# Editing an antibody against a DUF427 domain-containing protein

The target is a DUF427 domain-containing protein: MPKAIWNGAVLAESDKCEIVENNYYFPPDAIKREFFKDSSTHTTCGWKGVASYYSVEVDGQVNKDAAWYYPTPKDAAKNIAGYIAFWKGVKVEA

The starting antibody Fv, numbered sequentially along each chain: VH: EVQLVESGGGLVQPGGSLRLSCAASGFSVYTTWIHWVRQAPGKGLEWVARIKPRLGDIRYADSVKGRFTISADTSKNTAYLQMNSLRAEDTAVYYCAKDSKYSGGNFADVWGQGTLVTVSS VL: DIQMTQSPSSLSASVGDRVTITCRASQDILDNNANYLAWYQQKPGKAPKLLIYWADDLQSGVPSRFSGSGSGTDFTLTISSLQPEDFATYYCQQVLEPPYTFGQGTKVEIK

Structure prediction before any mutation:
């Protein structure tokens, strides 16, 4: 079962991930919200749309913008609407 | 105010031992990755070891494995490097450093001033 | 172990010059869309100072004339307009897997 792990905490776990460009996208109900903080960072992907970000906080340590998601993706990425993916030191174990 | 202060360096004969201390203030050693990095006179930086006490996560460079032990005393907010079976090539300034609170990786943003270890007969 | 090779070993430059330093990893250090690379500045008798992390993220308090670029195995530190306080030795470091190896250093000297 795919898990996202950082700083000793399981941030997300699900058998219902979507895989896009080798990134595991976790359903929004699969994340442990207590570890996630809103971020004002946005980036644009040409075919997925505008990504929003979360920072992750565990044990008073912050991983800035370590998670992204597309709240309103373009048509080609509708299968990951609201799903959360991770980078920058967050390990995803399949 | 975040600070690291190394101590315990000195002159020691080959085969001897020293214990270095890294006293931390302004953050908790228990929840933070602490590294030892050394620099031989006139040479570059060499990573030695890391610890995160909460996770029990410890790693060593091959050059020191079996001879050096990294540890922490969280009640004193201090990390240690026990150095046994010292060799001439262990002569260096030893820095302790902590991972950035905000980077999410093993990127050391605060360093101590360093303490000199000289291994000579 | 991942070896880090810097080029050049030293350079001389004038204040105001654009300076580039390269760092090559013996293995790919890109993992999950992030490059596990840091750049440090070290002045004589002082501890290293973190400049850049994740290959291109600028550390807080570091002047914007410093920038990092590259991906995978080839990385560059750029100083867009060299200042008197920038004369130092610069190190890259990979932090993908222990041992967290440094490059051999690049000494930047005033011409």
């Amino acid at each position: 079962m795919p898990k996202a792990i950082w700083n000793g905490a399981v941030l997300a776990e699900s058998d219902k991930c979507e895989i896009v460009e080798n990134n595991y996208y976790f359903p929004p109900d699969a994340i442990k919200r207590e570890f996630f903080k809103d971020s004002s960072t946005h980036t644009t992907c040409g075919w997925k749309g505008v990504a929003s970000y979360y920072s992750v906080e565990v044990d008073g340590q912050v991983n800035k913008d370590a998670a992204w998601y597309y709240p309103t993706p373009k048509d080609a990425a509708k299968n990951i609407a609201g799903y959360i993916a991770f980078w920058k030191g967050v390990k995803v174990e399949a | 105010e975040v600070q690291l202060v190394e101590s315990g360096g000195g002159l020691v004969q080959p085969g001897g031992s020293l214990r270095l201390s890294c006293a931390a203030s302004g953050f908790s050693v228990y929840t933070t990755w602490i590294h030892w990095v050394r620099q031989a006179p006139g040479k570059g930086l060499e990573w030695v070891a890391r610890i995160k006490p909460r996770l029990g996560d410890i790693r060593y460079a091959d050059s020191v494995k079996g001879r050096f032990t990294i540890s922490a005393d969280t009640s004193k907010n201090t990390a240690y490097l026990q150095m046994n079976s010292l060799r001439a090539e262990d002569t260096a300034v030893y820095y302790c450093a902590k991972d950035s609170k905000y980077s999410g990786g093993n990127f050391a943003d605060v360093w101590g001033q360093g303490t000199l270890v000289t291994v000579s007969s | 172990d991942i070896q880090m090779t810097q080029s050049p070993s030293s350079l001389s430059a004038s204040v105001g010059d654009r300076v580039t330093i390269t760092c090559r990893a013996s293995q790919d250090i890109l993992d999950n869309n992030a490059n596990y690379l840091a750049w440090y500045q070290q002045k004589p008798g002082k501890a290293p100072k973190l400049l850049i992390y994740w290959a291109d993220d600028l550390q807080s308090g570091v002047p914007s004339r410093f920038s990092g670029s590259g991906s995978g195995t080839d990385f560059t530190l750029t100083i867009s307009s060299l200042q008197p306080e920038d004369f130092a030795t610069y190190y890259c470091q990979q932090v993908l897997e222990p041992p967290y190896t440094f490059g051999q250093g690049t000494k930047v000297e005033i011409k």

All structures here are computed, so every effect on binding is a prediction rather than a measurement.

## 1. VH G104T

VH G104, in CDR-H3, hydrogen bonds through its backbone to target W6. With threonine in its place, the candidate scores below the starting antibody, which remains the working design.

The threonine hydrogen bonds to target W6 and packs against W6 and Q61, while VH S103 gains a backbone bond to target V62. Added contacts don't explain a loss; perhaps the loop needs glycine's conformational freedom.

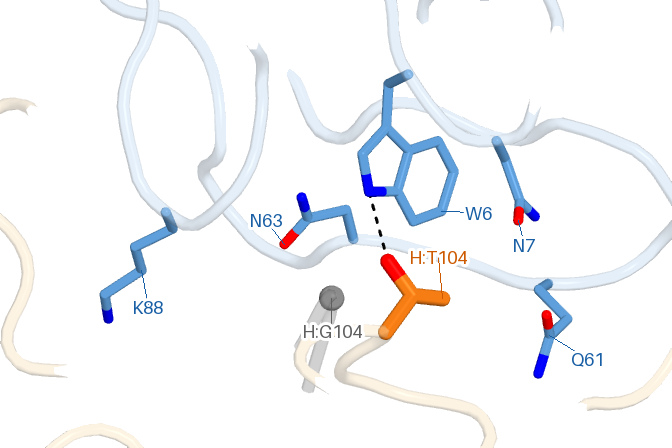
VH G104T, old residue in gray and new in orange, with target W6, N7, Q61, N63 and K88 in blue. Throughout, dashed lines are the polar contacts of just the one model drawn; only those that persist from model to model count as bonds in the text.

## 2. VL D31Y

This CDR-L1 edit replaces an aspartate that forms a salt bridge with target K91. Computed binding goes up, and the tyrosine joins the working design.

VL Y31 lies against target K91 and hydrogen bonds to the backbone of target V92. Nearby, VL Y36 meets target G89, and VL N32 trades its bond to target F86 for packing on W87. An aromatic ring suits lysine's long hydrocarbon stem, but the benefit could also come from removing aspartate, which is costly to strip of water.

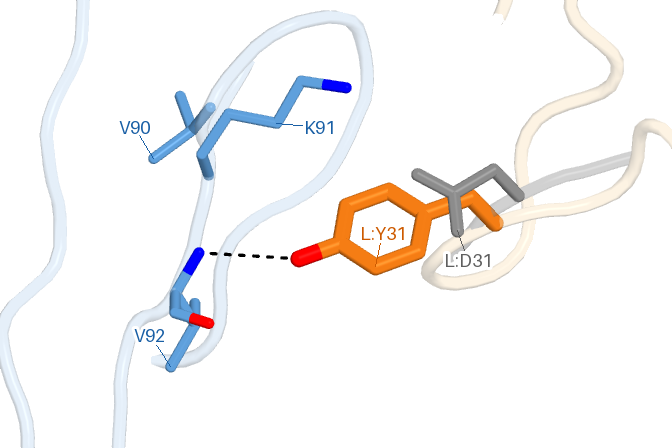
VL D31Y beside target V90, K91 and V92.

## 3. VH L55Y and VH K101N

VH L55, in CDR-H2, rests on target G8, while VH K101, in CDR-H3, bonds backbone to backbone with target V62. Editing both is predicted to be severely damaging, and neither edit is kept.

VH Y55 covers target N7 and G8 and bonds to the N7 backbone. VH N101 preserves the backbone pairing, but VL N33 loses its hydrogen bond to target N23. Either the bulkier ring or the lost charge could be responsible.

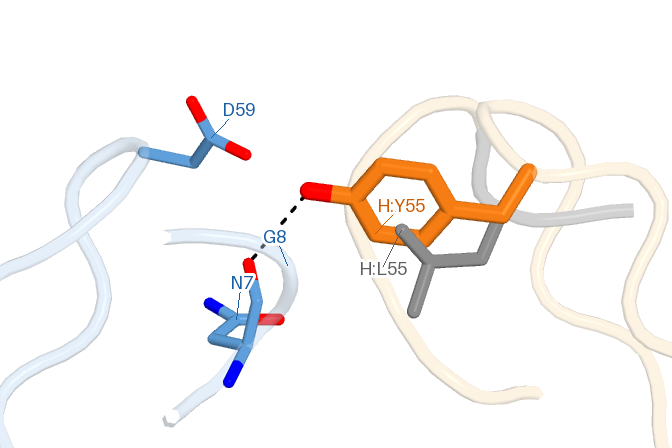
VH L55Y with target N7, G8 and D59.

## 4. VH D99N

VH D99, in CDR-H3, has no lasting contact with the target. Swapping it for its neutral counterpart is predicted to be advantageous, so the working design takes on asparagine.

The new residue makes no steady contact either, leaving the gain unexplained by the interface. Removing the charge may help the loop settle into a suitable shape.

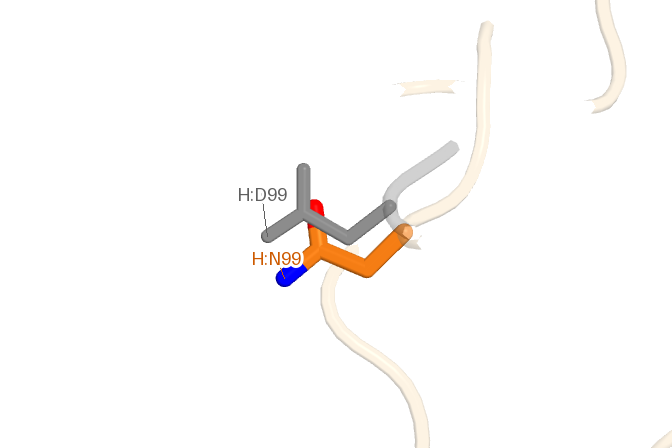
VH D99N, with no target residue close enough to draw.

## 5. VH S103K

VH S103 only grazes target V62 and N63. With lysine here, the candidate is less likely to bind, by the model, and serine stays.

Lysine grazes the same residues, and VH W33 gains a hydrogen bond to target N7. A long, charged side chain may burden CDR-H3 without finding a partner.

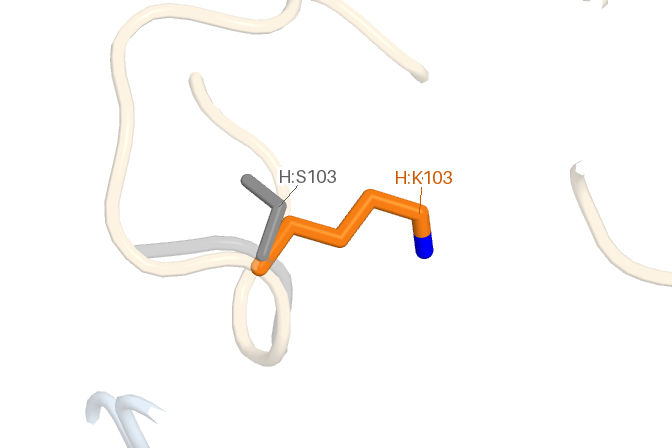
VH S103K, with no target residue within drawing range.

## 6. VL L96M

In CDR-L3, VL L96 makes no consistent target contact. Methionine is predicted to be tolerated, scoring about level with the working design, which keeps its leucine.

Methionine doesn't engage the target either, although VL N32 regains its bond to the backbone of target F86. Exchanging similar hydrophobic residues here probably matters little.

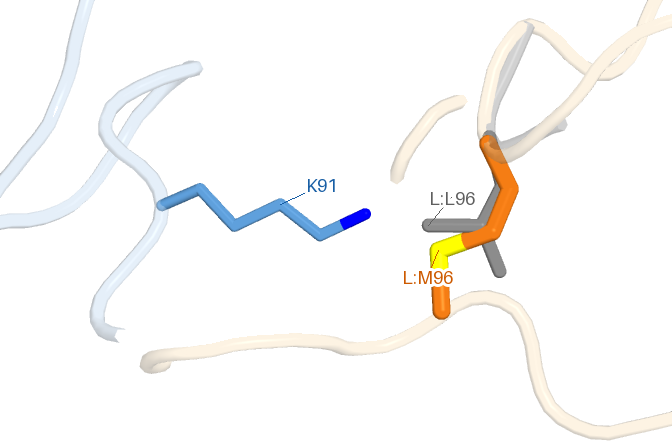
VL L96M with target K91.

## 7. VL Y31R and VL D57E

VL Y31 contacts target K91 and V92, and VL D57, in CDR-L2, forms a salt bridge with target K88. Computed binding goes down when both are edited, so the pair is dropped.

Glutamate preserves the salt bridge, but arginine finds no stable contact, and VL W54 comes away from target G89. A positive charge near target K91 is a plausible culprit, though the longer glutamate could also disturb CDR-L2.

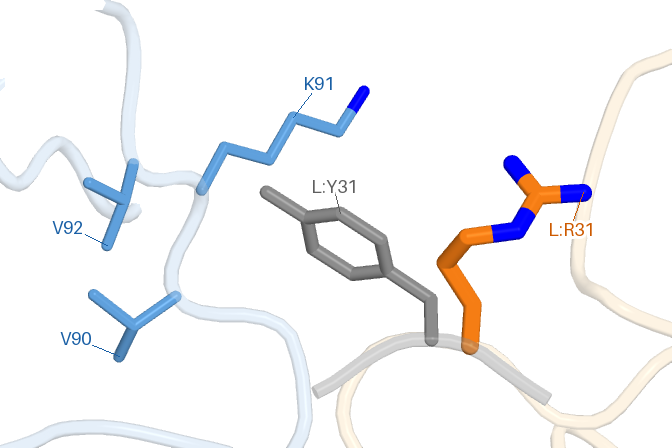
VL Y31R alongside target V90, K91 and V92.

## 8. VH T31R and VH K52N

VH T31, in CDR-H1, packs against target D59. VH K52, in CDR-H2, forms a salt bridge with that aspartate and hydrogen bonds to target N7. The edits leave computed binding about the same, and the working design stands.

VH R31 now packs and pairs its charge with target D59, while VH N52 merely brushes target N7. VH R54 gains hydrogen bonding to that asparagine, and VH L55 shifts onto it from target G8. The gained and lost salt bridges may cancel.

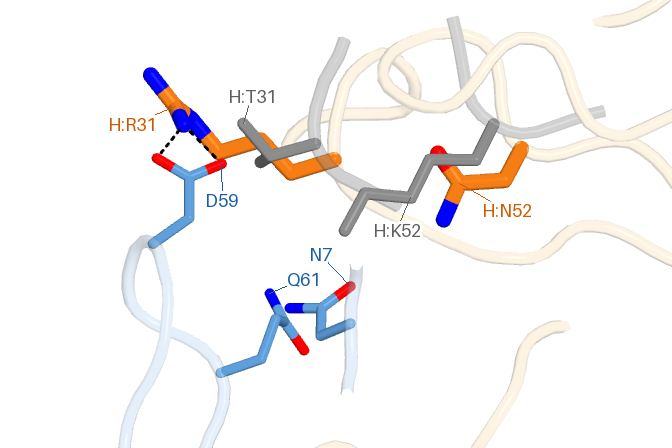
VH T31R and VH K52N with target N7, D59 and Q61.

## 9. VH Y102Q and VL N32V

VH Y102 sits against target V62, and VL N32 against target W87. This candidate scores far below the working design and is set aside.

Valine maintains the contact with target W87, but glutamine only skims target V62, N63 and K64. VH W33 gains a bond to target N7. Losing aromatic packing on the target strand seems the likelier cause, although valine also removes a polar side chain, and neither edit is tested alone.

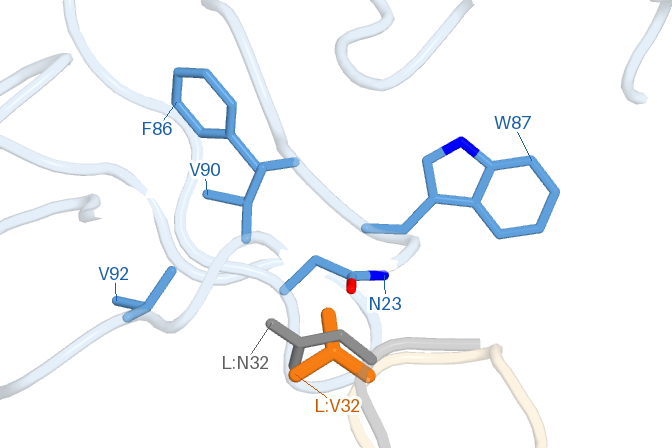
VL N32V among target N23, F86, W87, V90 and V92.

## 10. VH S100G and VH S103T

Both CDR-H3 serines touch the target lightly, VH S100 at target Q61 and VH S103 at target V62 and N63. The candidate scores above the working design, and both edits carry forward.

Those contacts stay faint, while VL N32 recovers its bond to the backbone of target F86. Flexible glycine and branched threonine may adjust the loop's shape, but the credit can't be assigned to either.

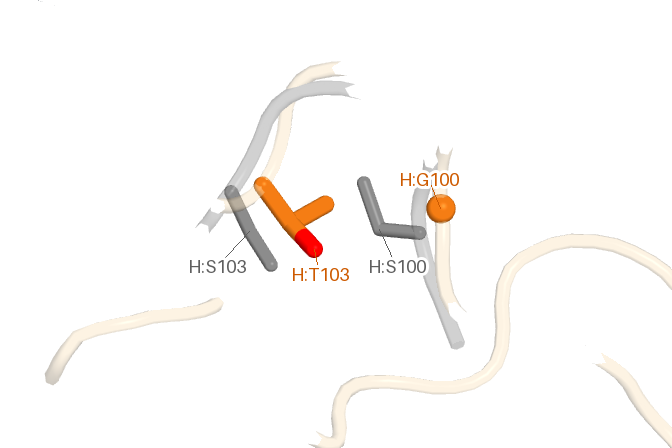
VH S100G and VH S103T, with no target residue near enough to show.

## 11. VL D57R

Arginine replaces the aspartate paired with target K88. Computed binding goes down sharply, and the working design retains VL D57.

The edit puts a positive charge beside the target's lysine, and VH Y102 also loses its packing against target K64. Turning attraction into repulsion is the likely explanation.

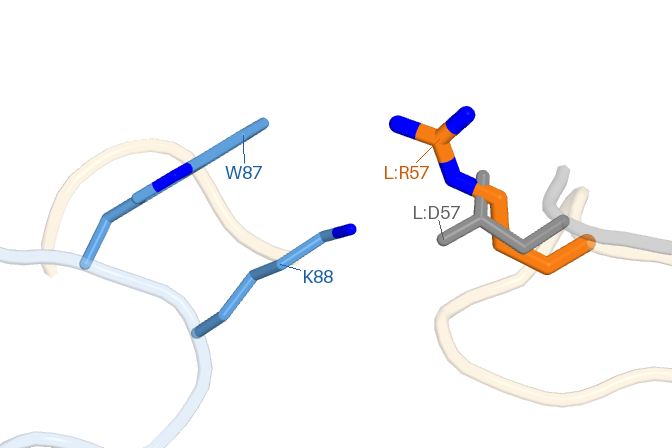
VL D57R next to target W87 and K88.

## 12. VH G100S and VH K101P

VH G100, which brushes target Q61, reverts to serine, and proline replaces VH K101, the backbone partner of target V62. The model finds this candidate less likely to bind, so it is not adopted.

The backbone bond survives, presumably through proline's carbonyl, and serine still only brushes the target. However, VH Y102 loses its packing on target V62 and K64, and VL N32 its bond to target F86. A stiffer loop may misplace the tyrosine, and either edit could contribute.

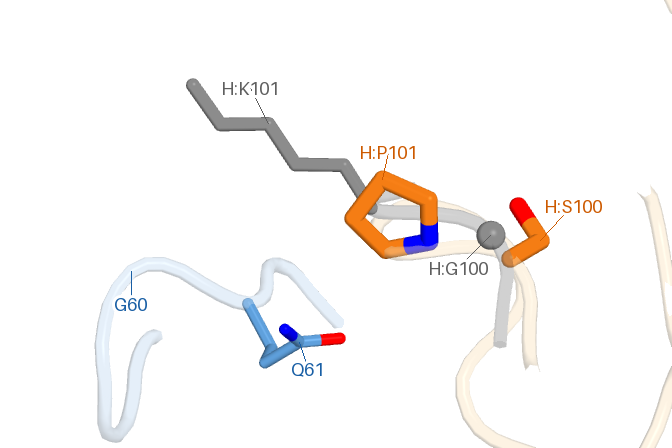
VH G100S and VH K101P near target G60 and Q61.

## 13. VH K101P and VL N33G

Proline again replaces VH K101 opposite target V62, now with glycine at VL N33, which lightly touches target N23, W68 and W87. The combination is predicted to be damaging and is discarded.

The backbone pairing holds, glycine grazes only target W87, and VL N32 gains packing there. VH Y102 again loses its hold on target K64. That repetition casts suspicion on proline, without isolating it.

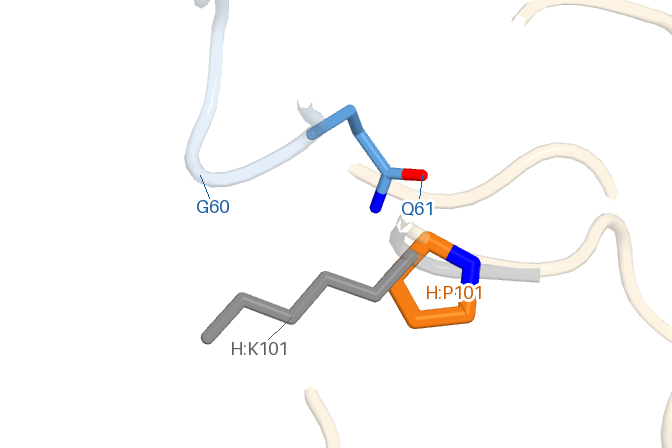
VH K101P with target G60 and Q61.

## 14. VH L55T

VH L55 lies against target G8, in a loop. The threonine candidate scores below the working design, so leucine remains.

Threonine makes no sustained target contact. It is probably too short and polar to cover the backbone that the target's glycine leaves exposed.

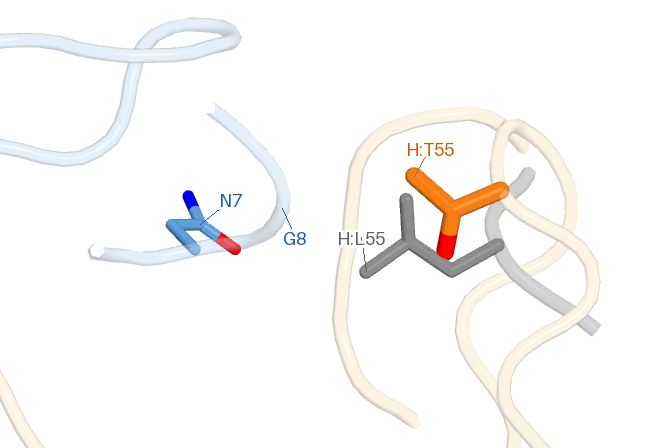
VH L55T beside target N7 and G8.

## 15. VL Y31S

Serine replaces the tyrosine that packs against target K91 and bonds to the backbone of target V92. The edit is predicted to be tolerated, with essentially no change, and the working design keeps tyrosine.

Serine has no steady contact, but VL N32 gains a bond to the backbone of target V90, and VH W33 packs against target N7. These may compensate, or the earlier gain at this position may owe more to losing aspartate than to adding a ring.

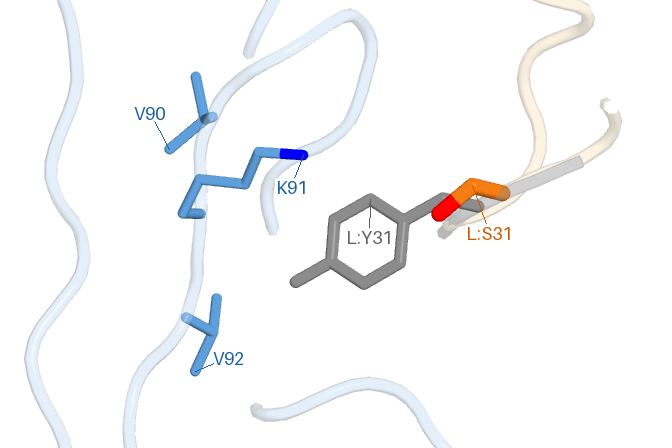
VL Y31S with target V90, K91 and V92.

## What this target wants from a binder

Candidate 10 is the best overall, carrying VH D99N, VH S100G, VH S103T and VL D31Y. It scores far above the starting antibody, and its interface is predicted with confidence.

Its sequence is: VH: EVQLVESGGGLVQPGGSLRLSCAASGFSVYTTWIHWVRQAPGKGLEWVARIKPRLGDIRYADSVKGRFTISADTSKNTAYLQMNSLRAEDTAVYYCAKNGKYTGGNFADVWGQGTLVTVSS VL: DIQMTQSPSSLSASVGDRVTITCRASQDILYNNANYLAWYQQKPGKAPKLLIYWADDLQSGVPSRFSGSGSGTDFTLTISSLQPEDFATYYCQQVLEPPYTFGQGTKVEIK

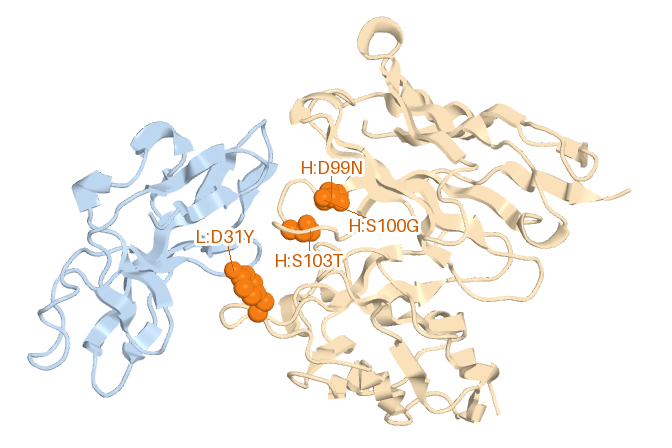
The final complex, with the target in pale blue, the binder in pale orange and side chains that differ from the start as orange spheres.

Along target V62 to K64, the predictions favor backbone pairing from VH K101 and aromatic packing from VH Y102. They prefer small, neutral neighbors: asparagine at VH 99, glycine at VH 100 together with threonine at VH 103, and glycine at VH 104 beside target W6.

Around target K88 and G89, they favor an acid at VL 57, with packing supplied by VL A34, Y36 and W54. VL N32 bonds to the backbone of target F86. Facing target K91, a neutral tyrosine or serine suits VL 31.

At target N7, G8 and D59, the favored arrangement combines hydrogen bonds from VH W33 and K52, positive charge from VH K52 and R54, and a hydrophobic leucine at VH 55.

The predictions argue against positive charge at VL 57, lysine at VH 103, and threonine at VH 55 or 104. On the less certain evidence of paired edits, they also discourage replacing VH K101 or Y102. Extra contacts alone are a poor guide, since computed binding can fall as they appear and rise without them.